Tuning a minibinder against the ribonuclease P protein

The target was the protein component of ribonuclease P from Rhodobacterales, part of the enzyme that trims precursor transfer RNAs. The site spanned a helix, neighboring strands and a lysine-bearing loop, with hydrophobic patches set among many positive charges.

Target sequence: MSSPAKDSDTPKLEVLRKRSDFLAAARARRQPVSSFLLQARYRDDGTPGIRVGFTCSKKVGNAVARNRAKRRLREIARLNLPQLGKPGWDYVLIGRAGATAERDFAALQDDLGYALRRIHDASGPKPPRKPRHKSEA

Starting binder, 63 residues: MTEEERAVDALWRAQTTMSRREWSRMMRAIERYIRENGIDPEEPADDAHDWLAAIFMKVLAAQ

Predicted structure:
């Protein structure tokens, strides 16, 4: 195979690197699940990419479990965010050393799918904008 | 148990149990603290949860 199977046309997951990006995501939408916390933020900056950040405390629990938790969060994001994430959004997955590291992997993936559905459904149908005094216009 | 462990536990509980309004108010206070203290978060994000937990505890103590 002389060329890769894709995919400069496929959006790639960019990884968040700055604490300020994590701070902005923490202010935005959140959806806890039993094994981690999902945050989602619309960047509103004109760029179409999906970005994702991962953090898990190194001060709580077993360091091996913490590193395993982060690795597992990266993997479920890699498998699911290209399909389930929205262009122009940042996502942050915040792990918990015990719960994230120990949960069955298929269940961990299901947790992310559920969290993504819930966090985007939070924008559900809005009532029409309240009337301005347009009848006077 | 260390102060850092307490901070991480406290942040986790707040993030998972506070109402949306309570958390939004807390985050505005955190952002104000960061601005007023000239904190410039350019470091790598591997410790972002620990970093935020420390700030959260300072904000909580000031309220």

All structures and effects on binding described here were computed, and none was measured.

In the starting model, the binder's first helix lay against the target's strands and the loop from Ser57 to Val60. Its second helix met target Leu23, Ala26 and Arg27, while the following loop and third helix reached target Arg19, Phe22 and Thr55. Each variant was made from the running best, initially this design, and compared with it. Edits always refer to the binder.

The first variant changed glutamate 5 to arginine, tryptophan 12 to leucine and tryptophan 51 to tyrosine, and the calculation strongly disfavored it. Binder Trp12 had rested against target Phe36, Leu37 and Arg96, whereas the smaller leucine found no lasting contact. That loss was a likely cause, since the other new side chains still touched the target.

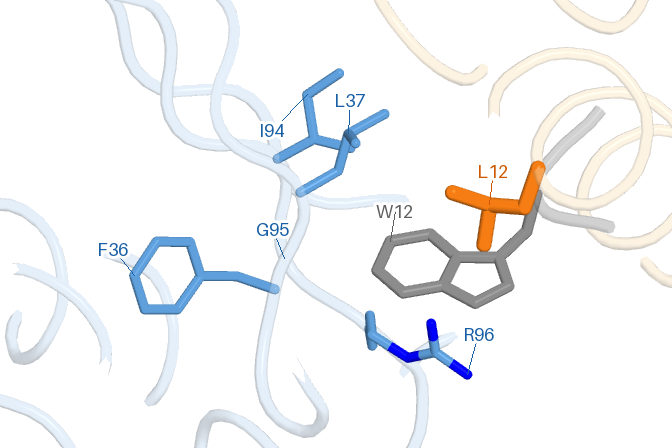
Tryptophan 12 to leucine near target Phe36, Leu37 and Arg96, with the old side chain gray, the new one orange and target residues blue. Only one of the repeated predictions is pictured each time, with dashes for its possible hydrogen bonds; the text follows the consensus of the predictions, so the two can differ.

Methionine 27 to arginine with glutamate 31 to tryptophan was strongly disfavored. Binder Met27 had covered target Leu23, Ala26 and Arg27, and binder Glu31 had formed a salt bridge with that arginine. The variant could not be placed reliably, plausibly because it added positive charge beside the arginine while removing its acidic partner.

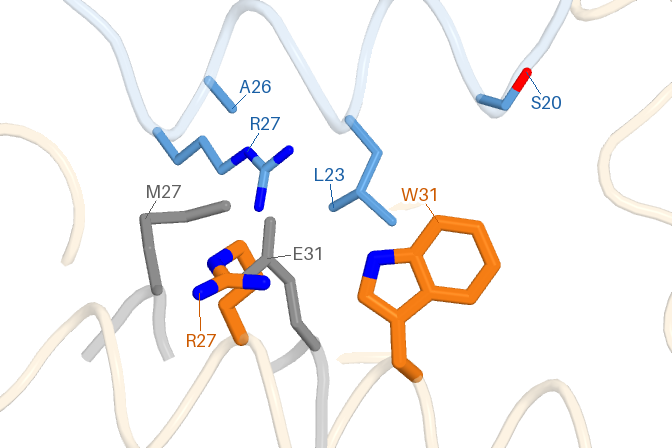
Methionine 27 to arginine and glutamate 31 to tryptophan, near target Leu23, Ala26 and Arg27.

Next came glutamate 5 to glutamine, tryptophan 23 to aspartate and proline 41 to isoleucine, a heavily disfavored set. Binder Trp23 had lain against target Arg30 and donated a hydrogen bond to the backbone of target Ala26, a job aspartate is ill suited for. With no dependable pose, however, the cause stayed uncertain.

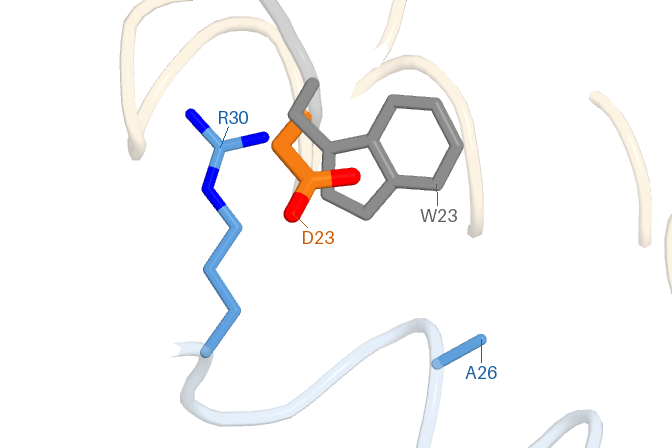
Tryptophan 23 to aspartate, overlaid on the earlier pose beside target Ala26 and Arg30.

Glutamate 4 to tyrosine with methionine 18 to tryptophan was favored by the calculation and became the running best. Where the glutamate had simply leaned on target Lys59, the tyrosine hydrogen-bonded to target Ser57 and the backbone of Lys58 and Lys59. Binder Asp9 also gained a salt bridge to target Lys59. Position 18 kept its backbone hydrogen bond to target Arg30, so the visible gains lay along the target's loop, though neither edit was tested alone.

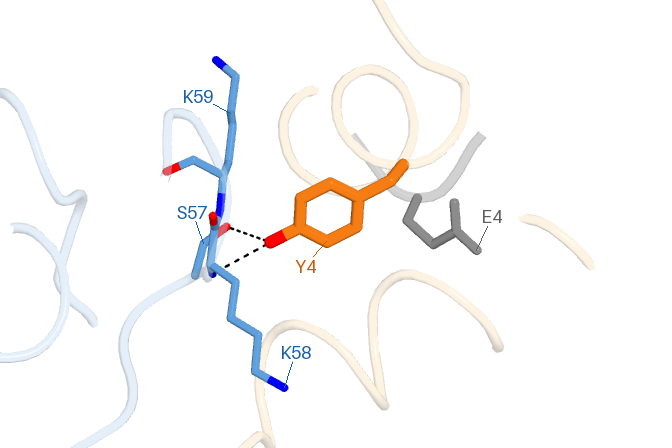
Glutamate 4 to tyrosine beside target Ser57, Lys58 and Lys59.

Changing isoleucine 34 to leucine and aspartate 47 to glycine was strongly disfavored. The leucine only grazed target Leu23, where isoleucine had sat snugly, and glycine gave up a salt bridge to target Arg19. Binder Tyr4 and Asp50 also lost their hydrogen bonds to target Ser57, suggesting a wider disturbance.

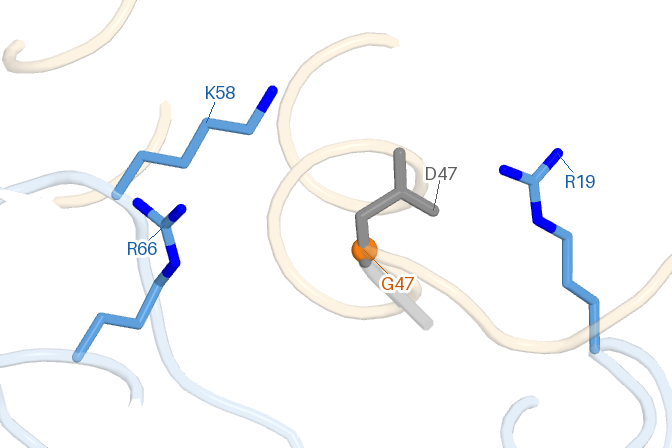
Aspartate 47 to glycine among target Arg19, Lys58 and Arg66.

With aspartate 9 to glutamine and tryptophan 51 to tyrosine, the design was again heavily disfavored. Neutral glutamine dropped the salt bridge to target Lys59. The tryptophan had spanned target Arg19 and Leu23, but tyrosine's smaller ring reached only the arginine.

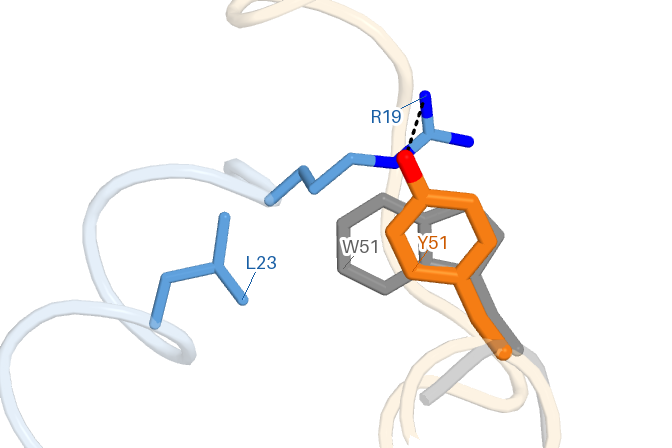
Tryptophan 51 to tyrosine beside target Arg19 and Leu23.

Tyrosine 4 to isoleucine, aspartate 50 to serine and tryptophan 51 to lysine were together disfavored. Binder positions 4 and 51 fell out of steady contact. The serine preserved a hydrogen bond to the backbone of target Lys58 but lost the one to Ser57, making it only a partial substitute for aspartate.

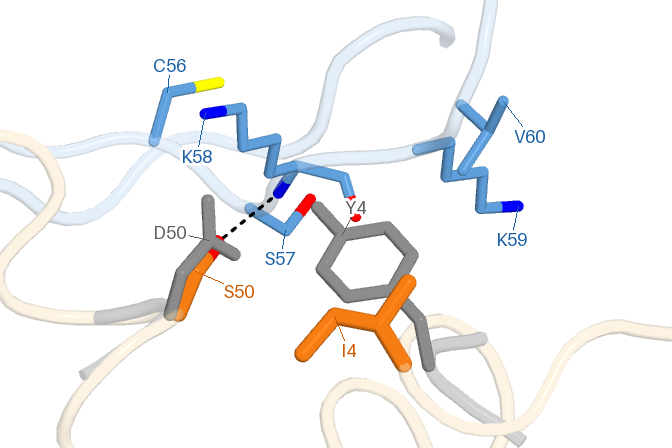
Aspartate 50 to serine and tyrosine 4 to isoleucine, along target Cys56 to Val60.

Alanine 45 to glycine with histidine 49 to tyrosine left the calculation essentially indifferent, and neither was kept. Glycine lost a backbone hydrogen bond to target Arg17 and most nearby packing. The tyrosine retained histidine's contacts with target Thr55 and Ile94 and added Ser57, while binder Glu42 gained a hydrogen bond to target Ser20. Gains and losses may have balanced.

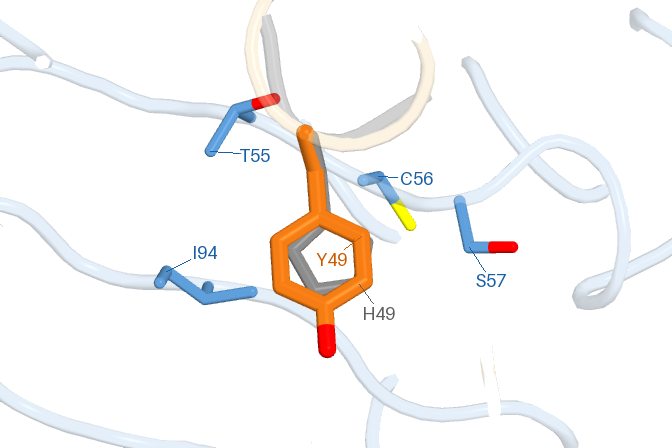
Histidine 49 to tyrosine beside target Thr55, Ser57 and Ile94.

Aspartate 9 to arginine with proline 44 to glutamate was favored, and both entered the running best. The glutamate settled against target Arg17, replacing proline's backbone hydrogen bond to Arg19. Position 9 lost its salt bridge to target Lys59, but binder Asp46 gained one to target Lys58, and binder Glu5 and Val8 met target Val60. Binder Tyr4 meanwhile let go of target Ser57 and Lys58. This mixed exchange offered no single explanation.

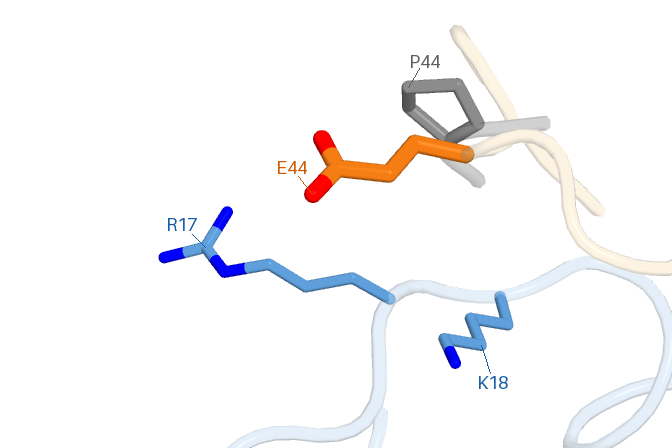
Proline 44 to glutamate near target Arg17 and Lys18.

The pairing of arginine 20 to glycine and glutamate 44 to glycine was strongly disfavored. Binder position 20 hardly met the target in either form, and position 44 traded contact with target Arg17 for a backbone hydrogen bond to Arg19. The binder's first helix lost contacts with target Val60, Ile94 and Leu37, which may have mattered more.

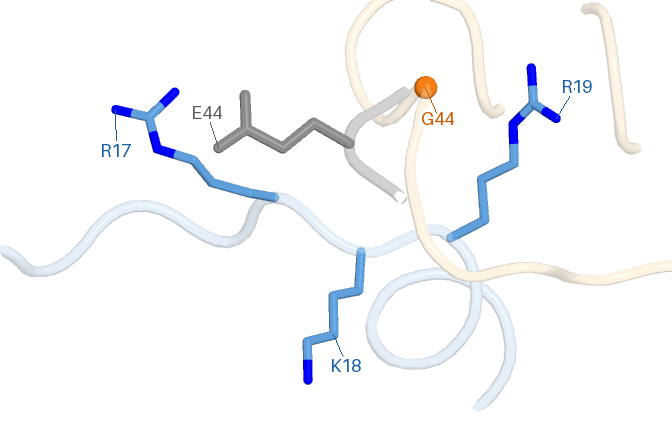
Glutamate 44 to glycine beside target Arg17, Lys18 and Arg19.

A variant carrying glutamate 43 to aspartate, alanine 45 to aspartate and aspartate 50 to phenylalanine was heavily disfavored. The shorter acid at position 43 lost its hold on target Arg19, and position 45 lost its backbone bond to target Arg17. Phenylalanine could not reproduce aspartate's hydrogen bonds to target Ser57 and Lys58.

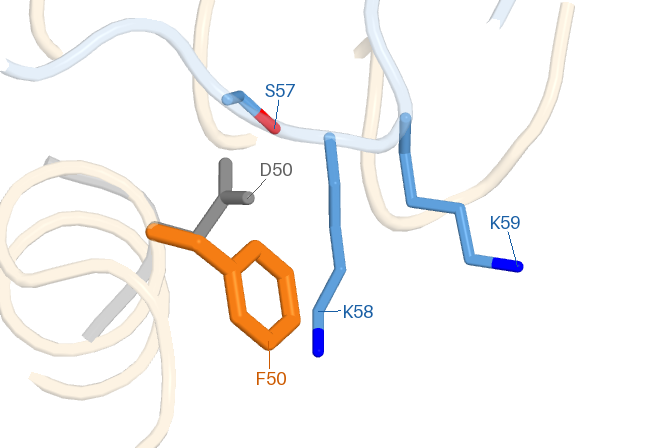
Aspartate 50 to phenylalanine beside target Ser57, Lys58 and Lys59.

Proline 41 to aspartate, alanine 45 to glutamine and leucine 52 to isoleucine followed, and the calculation strongly disfavored them. Binder Pro41 and Ala45 had made backbone hydrogen bonds to target Ser20 and Arg17, respectively. Removing the rigid proline may have unsettled this loop, but no trustworthy pose emerged to show it.

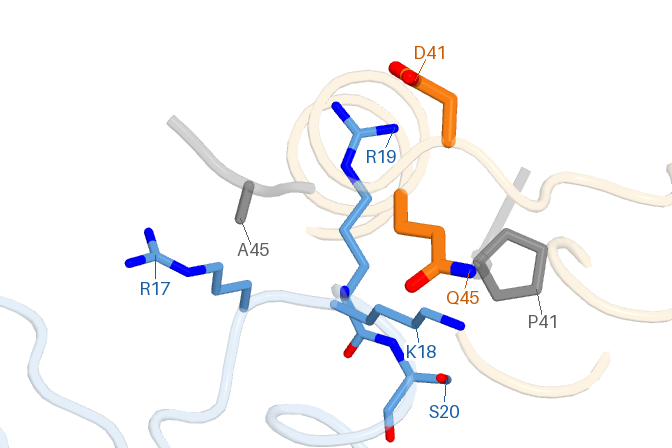
Proline 41 to aspartate and alanine 45 to glutamine, overlaid on the earlier pose along target Arg17 to Ser20.

Combining valine 8 to glutamate, glutamate 43 to tyrosine and histidine 49 to tyrosine was strongly disfavored. Position 8 gained a hydrogen bond to target Ser57 but stopped touching Lys59 and Val60, and position 43 lost its salt bridge and backbone bond to target Arg19. Binder Tyr49 had appeared in a neutral variant, making the other edits likelier causes.

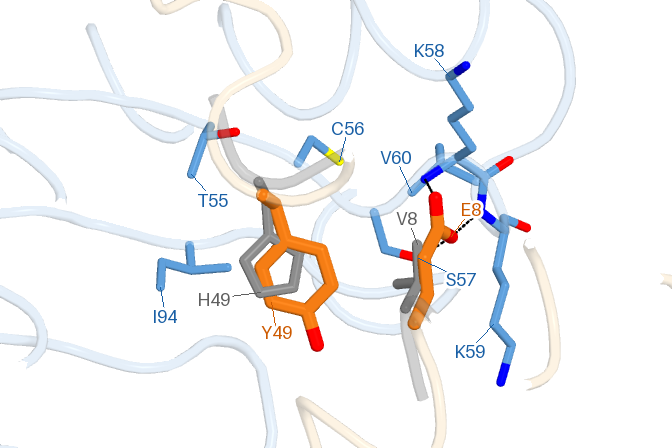
Histidine 49 to tyrosine and valine 8 to glutamate, near target Thr55, Ser57, Val60 and Ile94.

Reverting tyrosine 4 to glutamate and tryptophan 18 to methionine made little difference to the calculation, so the running best stood. Position 4 still touched target Lys59, and position 18 still bonded to target Arg30 through its backbone. The aromatic pair's earlier advantage seemed to have faded, perhaps because the tyrosine had already lost its hydrogen bonds.

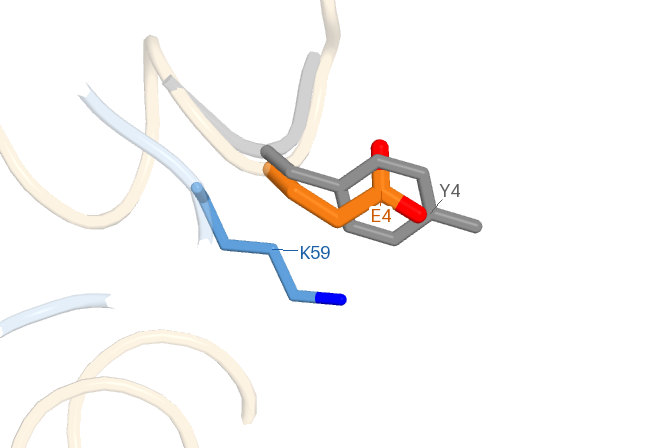
Tyrosine 4 to glutamate beside target Lys59.

Threonine 16 to leucine, alanine 48 to tyrosine and aspartate 50 to valine made a heavily disfavored variant. The tyrosine reached beyond target Phe22 to Leu23, but the leucine lost target Leu37, and valine forfeited the hydrogen bonds to target Ser57 and Lys58. Extra bulk apparently did not compensate.

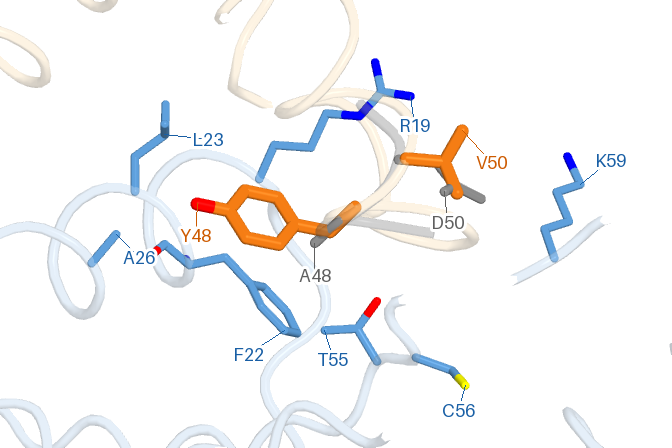
Alanine 48 to tyrosine and aspartate 50 to valine, near target Phe22, Leu23, Thr55 and Lys59.

Glutamine 15 to glutamate, tryptophan 18 to tyrosine and aspartate 47 to alanine were strongly disfavored as a group. Positions 15 and 18 kept their contacts. The clearest loss was binder Asp47, which had hydrogen-bonded to target Thr55 and Cys56 and paired with Arg66, whereas alanine merely rested against target Lys58.

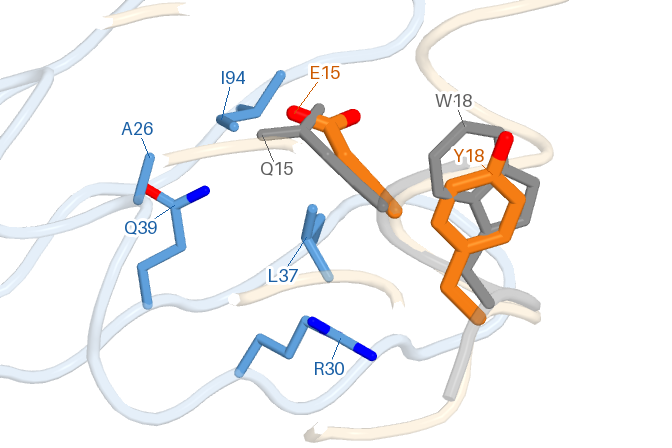
Glutamine 15 to glutamate and tryptophan 18 to tyrosine, near target Arg30 and Leu37.

For glutamate 31 to lysine with aspartate 50 to leucine, the calculation disfavored the result. The lysine replaced a salt bridge to target Arg27 with a probably repulsive pairing of positive charges. Leucine stayed against target Lys59 but lacked aspartate's hydrogen bonds to that loop.

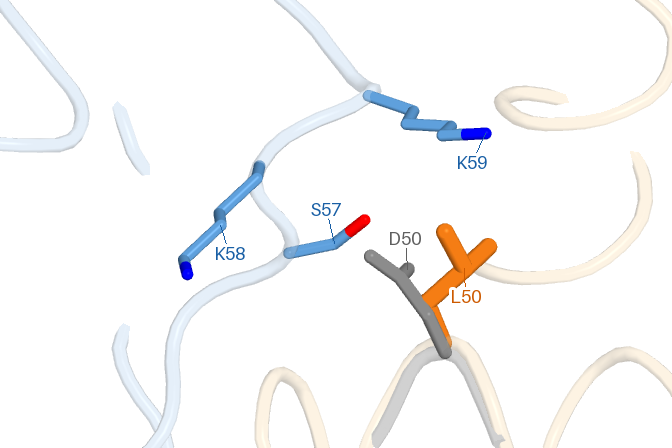
Aspartate 50 to leucine beside target Ser57, Lys58 and Lys59.

Tyrosine 4 to glutamate, arginine 20 to glycine and glutamate 44 to glycine were together favored, giving a new running best. Position 44 left target Arg17 and, along with binder Pro41, made a backbone hydrogen bond to target Arg19, while binder Trp23 regained target Arg30. The same glycines had been strongly disfavored alongside binder Tyr4, so glutamate at position 4 made the difference in this setting. Its charge may have suited target Lys59, but both side chains touched that lysine, and the contacts did not fully explain the reversal.

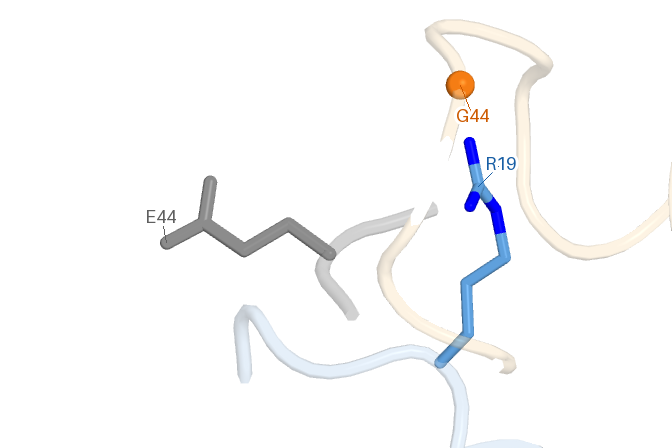
Glutamate 44 to glycine beside target Arg19, with the old binder overlaid on the new pose.

Glutamate 4 to tryptophan with glutamate 42 to arginine was strongly disfavored. Position 4 remained against target Lys59. Binder Glu42 had nestled against target Lys18 and Arg19 and hydrogen-bonded to Arg19 and Ser20, whereas arginine only brushed this stretch, consistent with charge repulsion. The tryptophan may also have contributed.

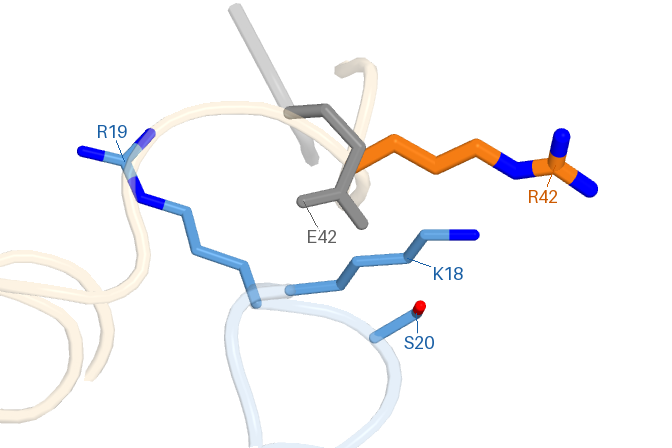
Glutamate 42 to arginine beside target Lys18, Arg19 and Ser20.

The overall best design carried aspartate 9 to arginine, methionine 18 to tryptophan, arginine 20 to glycine and proline 44 to glycine, with position 4 back at glutamate. The calculation strongly favored it over the start, and its interface was predicted with confidence.

Final binder: MTEEERAVRALWRAQTTWSGREWSRMMRAIERYIRENGIDPEEGADDAHDWLAAIFMKVLAAQ

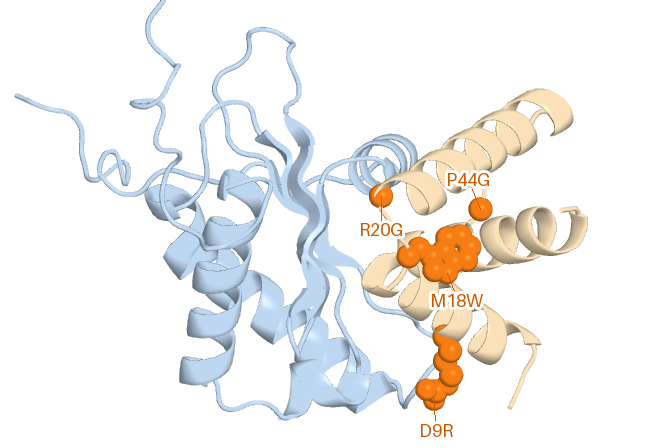
The final complex, with the target pale blue, the binder pale orange and side chains that differ from the start as orange spheres.

The predictions favored a binder with well-placed acids facing this basic surface, although grouped edits left most individual roles as inferences. Binder Asp50 hydrogen-bonded to target Ser57 and Lys58, and every variant replacing it was disfavored. The same pattern held for binder Asp47, finally paired with target Thr55 and Lys70, and for binder Glu31 opposite target Arg27. The binder loop from Pro41 to Asp46 gathered backbone hydrogen bonds around target Arg19, and the favored designs all kept its Pro41, Glu42 and Glu43.

They also favored retaining broad hydrophobic contacts: binder Trp12 over target Phe36 and Leu37, binder Trp23 against target Arg30, binder Val8 beside target Val60, and binder Met27, Ile34 and Trp51 around target Leu23. Binder position 18 made its contact through the backbone, while the preferred residues at 4 and 44 appeared to depend on the rest of the design. The predictions argued against shrinking Trp12, Trp23 or Trp51, putting hydrophobic side chains at position 50, and placing positive charges at binder positions 27, 31 or 42, close to the target's own.